Researcher: The target is an excisionase family DNA-binding protein from Actinomycetes.

Its sequence is: MTDATDAIDTEPWSRERIAALGPTTDVPTAASVLGIGAWTVYELIRRNEWDSTRVLRLGRRIRIPTQDLVRLLYALPVDEAPVVSAATTV

The starting binder, a 94-residue minibinder, is: SKRKKLLKKYLKKFEEVEKEFEKSKGDKNKQKALFERLKDLFAIFIDEYLELEDDDETDKKFDDIADKLNNSPEKDAKIVLRQMKKLVKEILAQ

Predicted structure:
Amino acid sequence: MTDATDAIDTEPWSRERIAALGPTTDVPTAASVLGIGAWTVYELIRRNEWDSTRVLRLGRRIRIPTQDLVRLLYALPVDEAPVVSAATTV
Amino acid sequence: SKRKKLLKKYLKKFEEVEKEFEKSKGDKNKQKALFERLKDLFAIFIDEYLELEDDDETDKKFDDIADKLNNSPEKDAKIVLRQMKKLVKEILAQ
Repeated sequence: MTDATDAIDTEPWSRERIAALGPTTDVPTAASVLGIGAWTVYELIRRNEWDSTRVLRLGRRIRIPTQDLVRLLYALPVDEAPVVSAATTV
Repeated sequence: SKRKKLLKKYLKKFEEVEKEFEKSKGDKNKQKALFERLKDLFAIFIDEYLELEDDDETDKKFDDIADKLNNSPEKDAKIVLRQMKKLVKEILAQ
């Protein structure tokens, strides 16, 4: 028995995999990256209530910058990283 | 054509979801999951369609159906599915 013998699975959407989509992606793929339903993202954008990323409107087409998805999921760990080493309970 | 192929693909997908709703009668959890899947399927269809066509009239009809999906419980999924299929068939007939 051990949790340590299990291979550590990569996230379904690694940083490299998101980058491989190109500079923009579509709504269904962006929703998959964020782990939410495509309907949720589409509806929020349709109602102008989507604030999580920039939205590129090319005619009726909607594109989402992949850099914004990377930022949301893989932001620099400056505000999370020092929890263990910083020992904020001095 | 790419347009016709896309529309026939999604008409088939909507029909498959409709059959799954019928098969899952009495299974409330499956009905809820199918309804969420239907919403996602519709959003994906819109995205793929708009890659091919930039059409204000059809976009308005998409919005009408989206409003119904947003305001309907899963027990009304059959009504909304009929509207989706009707819209796809209307576009195909153009």

Where does it sit?

Modeller: Its second and third helices lie against the target's P28, A38, W39 and Y42, while acidic binder residues meet the target's R46, R60, R61 and R63. All structures and binding outcomes here are computed, not measured. Each variant is compared with the incumbent, the best design so far.

Researcher: Take D40N with L50D. Binder D40 touches target G37 and hydrogen-bonds to the backbone of A38 and W39; binder L50 rests against target R60. How do you categorise this variant?

Modeller: As strongly affinity-reducing, by prediction. No reliable complex emerges. Aspartate may be a poor substitute for leucine along the arginine's hydrocarbon stem, but the two mutations cannot be separated here.

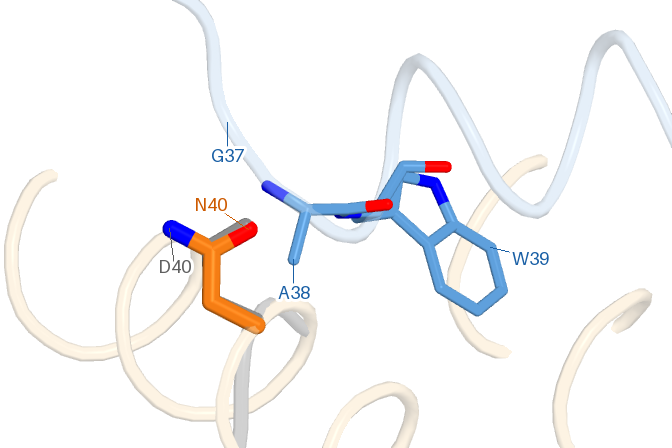
D40N laid onto the earlier pose by target G37, A38 and W39, with the old side chain gray, the new one orange and target residues blue. In every panel, a dashed line is a polar contact in that particular model; the description keeps to bonds found in a majority of the models.

Researcher: Now L50D with A43R. Binder A43 nestles against target A38, W39 and Y42. Is it true that this variant binds more poorly?

Modeller: Yes, far more poorly in the prediction, with no dependable pose. Arginine may crowd the alanine's niche, although L50D, shared with the previous variant, could account for both results.

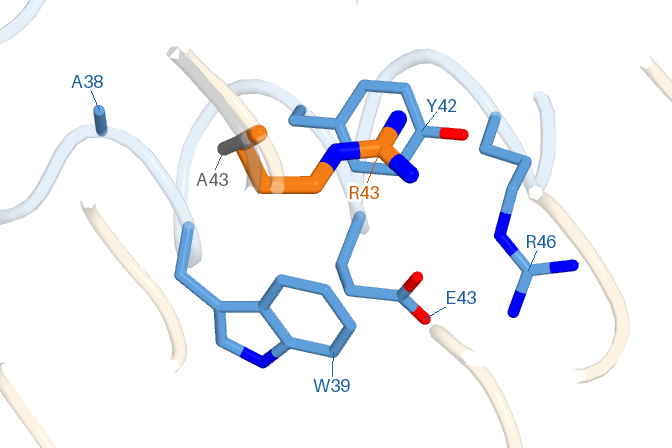
A43R laid onto the earlier pose, near target A38, W39 and Y42.

Researcher: A43V puts valine in that niche, and E51Q replaces a glutamate salt-bridged to target R61 and R63. Favourable or unfavourable?

Modeller: Predicted unfavourable. Valine keeps the alanine's partners, but Q51 only grazes target D26 and R61. Binder D40 also loses contact with target G37, and binder D54 stops packing against target R60. Extra bulk, lost charge or both could be responsible.

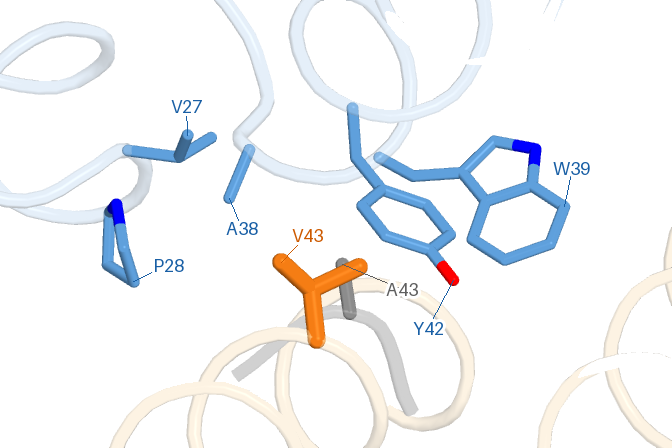
A43V with target P28, A38, W39 and Y42.

Researcher: Binder D47 lies against target P28 and the like-charged D26; binder D59 packs and pairs with target R60. Do D47V and D59Y make a better or a worse binder?

Modeller: A much worse one, as computed, with no trustworthy placement. Giving up the salt bridge to R60 plausibly outweighs any relief from repulsion.

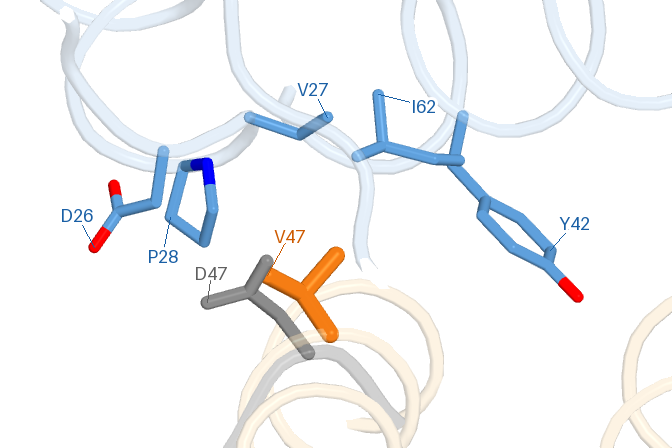
D47V laid onto the earlier pose, near target D26, P28 and Y42.

Researcher: Categorise E51Q with D63Y. Besides E51's links to target R61 and R63, this concerns binder D63's salt bridge to target R46.

Modeller: Predicted to be sharply affinity-reducing. The binder finds no convincing pose, perhaps because two acids facing a basic surface disappear together.

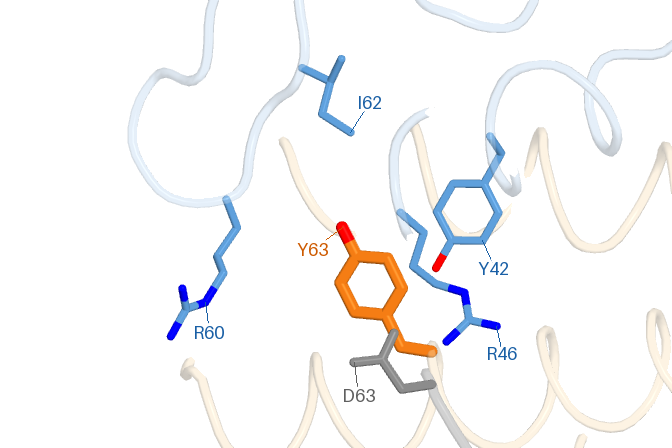
D63Y laid onto the earlier pose, near target Y42, R46 and R60.

Researcher: A colleague expects weaker binding from D47W and E51T, replacing the acid by target D26 and P28 and the one by R61 and R63. Do you agree?

Modeller: Yes, it is predicted to be weaker. W47 spreads over target V27, P28, V41 and Y42, and T51 makes a backbone hydrogen bond to target R61. Binder I44 gains target A38 and binder N70 bonds to target E43, but binder A66 leaves target R46 and E51's bridges are gone. The added contacts apparently do not repay the rearrangement.

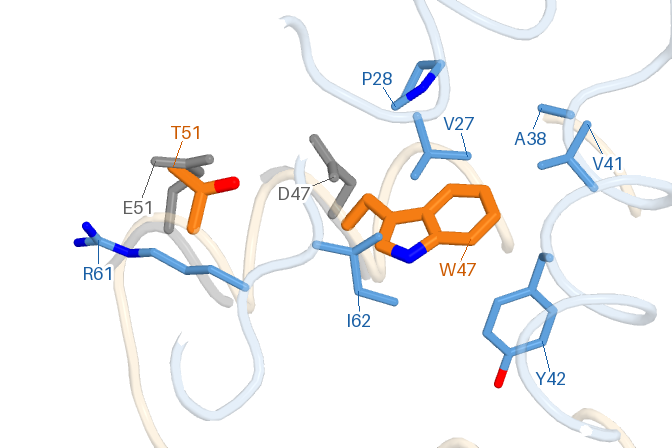
D47W and E51T with target V27, P28, V41, Y42 and R61.

Researcher: A43K changes the alanine against target A38, W39 and Y42, and D63L the partner of target R46. Is that favourable or unfavourable?

Modeller: Very unfavourable in the prediction, and no pose is credible. Every larger residue at 43 and both replacements of D63 have accompanied losses, suggesting a tight niche and a useful salt bridge, though neither is tested alone.

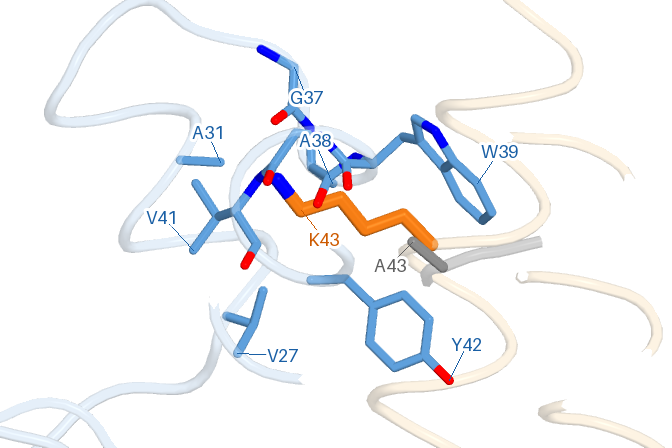
A43K laid onto the earlier pose, near target A38, W39 and Y42.

Researcher: Pair D40N, at the contact with target G37, A38 and W39, with E48R, where the glutamate has no steady partner. Better binder or worse?

Modeller: A better one, by prediction, and both mutations enter the incumbent. N40 preserves the backbone hydrogen bonds. R48 forms salt bridges with target D3 and D26 and a hydrogen bond with T5, so matching this acidic patch is the likely gain. Binder E51 loses both bridges and sits near target D26, so those bridges are not indispensable. With D40N tolerated here, L50D looks more suspect in the first variant.

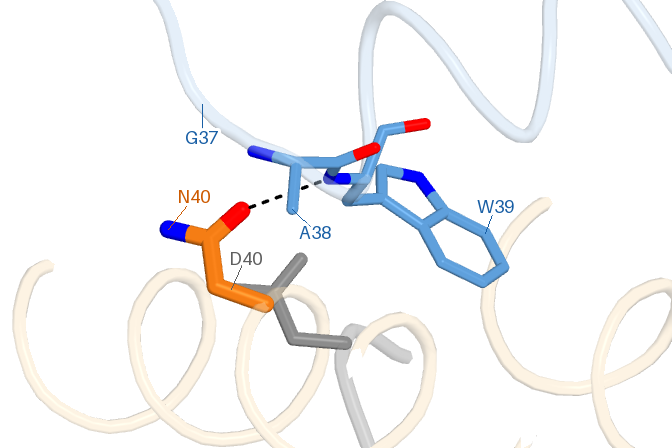
D40N with target G37, A38 and W39.

Researcher: How would you categorise K39R with D59E? Binder K39 leans on target W39, and binder D59 pairs with target R60.

Modeller: Heavily affinity-reducing, as modelled. Both new residues keep those contacts, yet binder R48 loses target D3 and T5, and binder D47 no longer packs against target D26. Longer side chains may shift the binder, but the contacts hardly explain so large a drop.

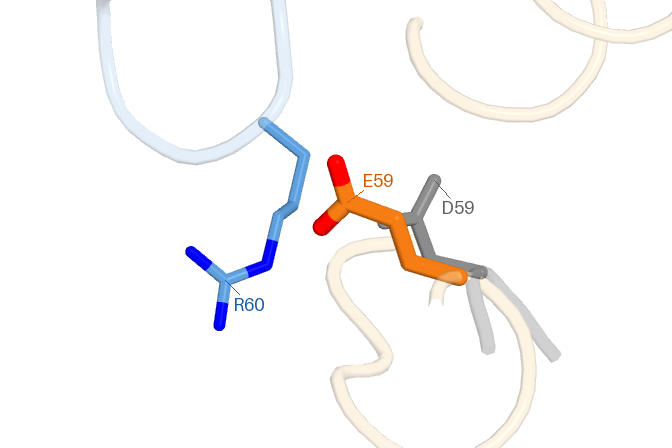
D59E with target R60.

Researcher: N40L replaces the hydrogen-bond partner of the target's A38 and W39 backbone, and E51W the acid now near target D26. Does this bind more poorly than the incumbent?

Modeller: Yes, far more poorly by prediction. The binder docks differently, with L40 against target W39, Y42, E43 and R46, and W51 against target R63. Leucine's side chain cannot hydrogen-bond, which may release an anchor of the original pose.

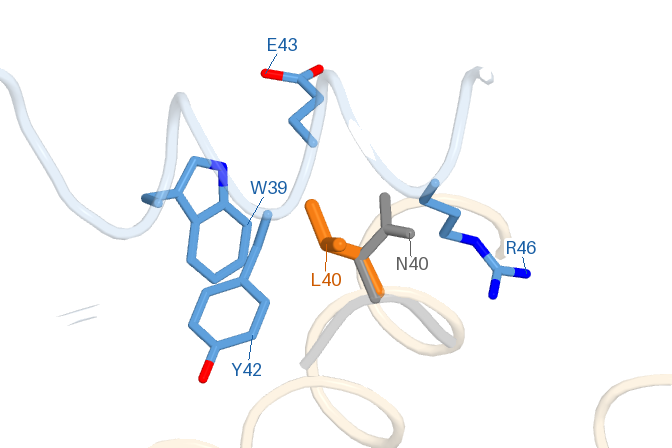
N40L with target W39, Y42, E43 and R46, the old binder laid onto the new pose.

Researcher: Binder D27, in a loop, has no lasting target contact, and binder I46 touches target Y42. Is D27K with I46V favourable or unfavourable?

Modeller: Predicted favourable, and the incumbent takes both. K27 makes no steady contact either, while V46 stays on Y42. Binder I44 gains target A38, though binder R48 loses its bond to target T5. The smaller valine may let the helix settle closer, but an indirect effect of the charge reversal is also possible.

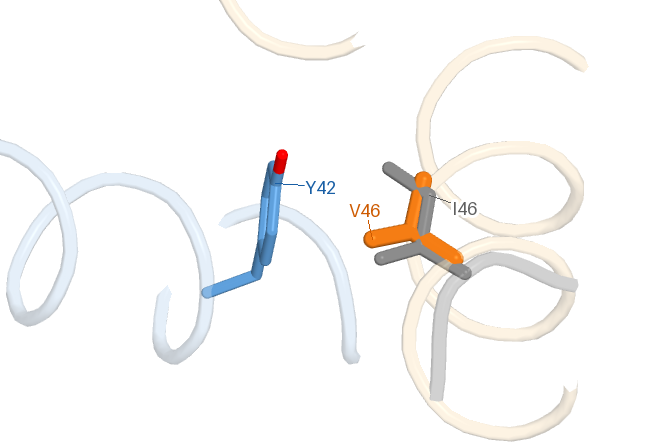
I46V with target Y42.

Researcher: Binder A66 sits against target W39, Y42 and R46, and binder D67 bridges to that R46. Do A66E and D67Q make the binder better or worse?

Modeller: Worse, as computed. The pose changes, with E66 pairing with target R60 and Q67 left without a regular partner. Glutamate probably fits badly against the aromatic rings, and glutamine lacks the charge for R46.

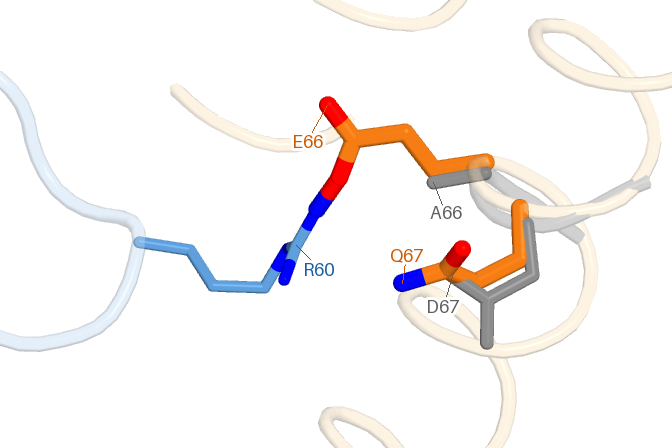
A66E and D67Q with target R60, the old binder laid onto the new pose.

Researcher: Categorise N40M with E51Q. Binder N40 holds the target's A38 and W39 backbone; binder E51, still near target D26, now bridges to target R63 again.

Modeller: Strongly affinity-reducing in the prediction, without a reliable pose. Methionine, like leucine, cannot reproduce the backbone bonds, although both of those variants also change E51.

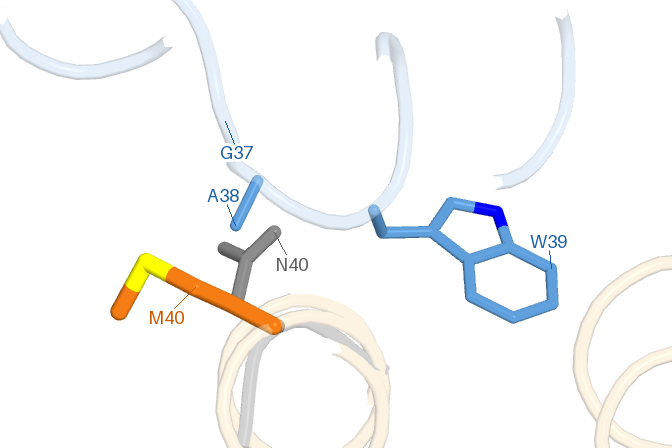
N40M laid onto the earlier pose, by target G37, A38 and W39.

Researcher: Binder D47 touches target P28 close to the acidic D26, and binder N70 just brushes target W39, E43 and R47. Is binding poorer with D47S and N70A?

Modeller: No, it is predicted to be stronger, and this becomes the incumbent. S47 keeps P28 without the repulsion, and A70 settles on target W39. Binder R48 adds a bridge to target D6, and binder E51 is no longer close to target D26. Reduced repulsion and snugger packing could each contribute. Valine and tryptophan also removed the charge at 47, but with more bulk and different companion mutations.

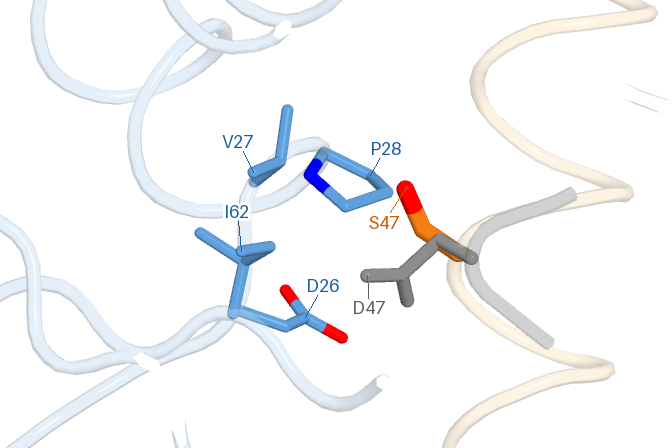
D47S with target D26, V27 and P28.

Researcher: Binder I44 contacts target P28 and A38, and binder V46 contacts target Y42. Is I44M with V46T favourable or unfavourable?

Modeller: Unfavourable, by prediction. M44 retains only P28, and T46 scarcely reaches Y42. Both changes thin the nonpolar packing, which probably explains the decline.

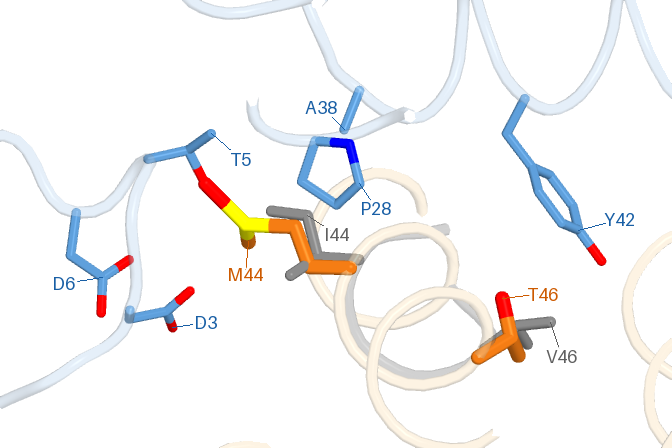
I44M and V46T with target P28, A38 and Y42.

Researcher: D59E lengthens a partner of target R60, and F62H replaces a binder phenylalanine that skims target Y42. A better or a worse binder?

Modeller: A worse one, as modelled. E59 keeps its bridge, H62 still only skims Y42, and binder D54 gains a bridge to target R60, but binder F42 loses target W39. Histidine may disturb the packing between helices, though D59E has now appeared in two weaker variants.

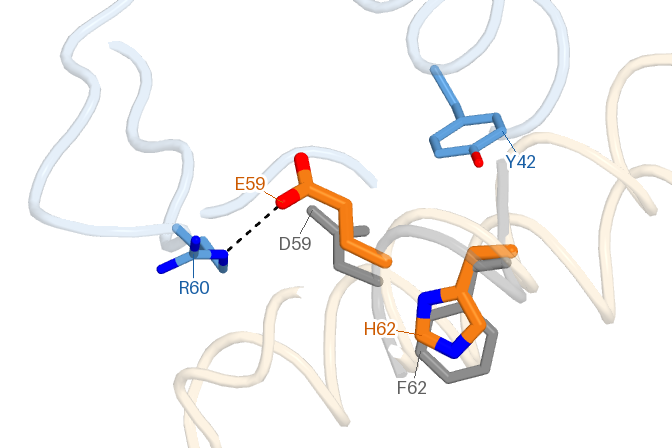
D59E and F62H with target Y42 and R60.

Researcher: Which design is best overall?

Modeller: The one carrying D27K, D40N, I46V, D47S, E48R and N70A. It is predicted to bind far better than the start, with a confidently modelled interface.

Its sequence is: SKRKKLLKKYLKKFEEVEKEFEKSKGKKNKQKALFERLKNLFAIFVSRYLELEDDDETDKKFDDIADKLANSPEKDAKIVLRQMKKLVKEILAQ

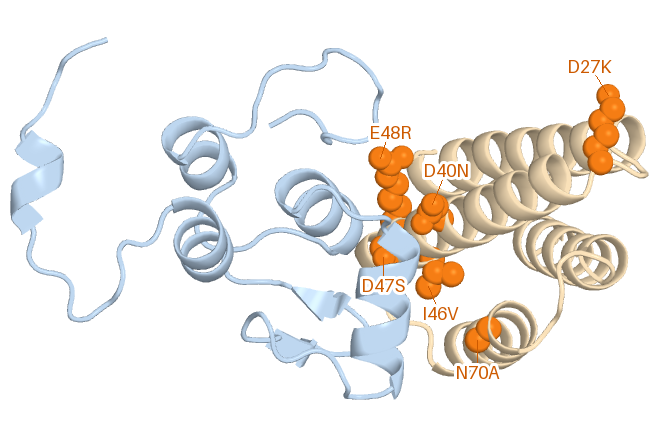
The whole final complex, with the target pale blue, the binder pale orange and side chains that differ from the start as orange spheres.

Researcher: What does this target want from a binder?

Modeller: The predictions favour compact nonpolar residues over the target's P28, A38, W39 and Y42: binder A43, I44, V46, A66 and A70, flanked by K39, F42 and L69. They favour asparagine or aspartate at binder position 40 to hydrogen-bond with the target backbone, and a small, uncharged serine at 47, near target D26.

Around that core, they favour matched charges. Binder R48 meets the target's acidic N-terminal stretch, and binder E51 faces target R61 and R63. Binder D56 and D59, with L50 alongside, hold target R60, while binder D63 and D67 hold target R46.

They argue against bulk at binder position 43, hydrophobic residues at 40, acids at 50 or 66, lengthening D59, and stripping the acids that face the target's arginines. Since the mutations all come in pairs, each single-position preference remains an inference.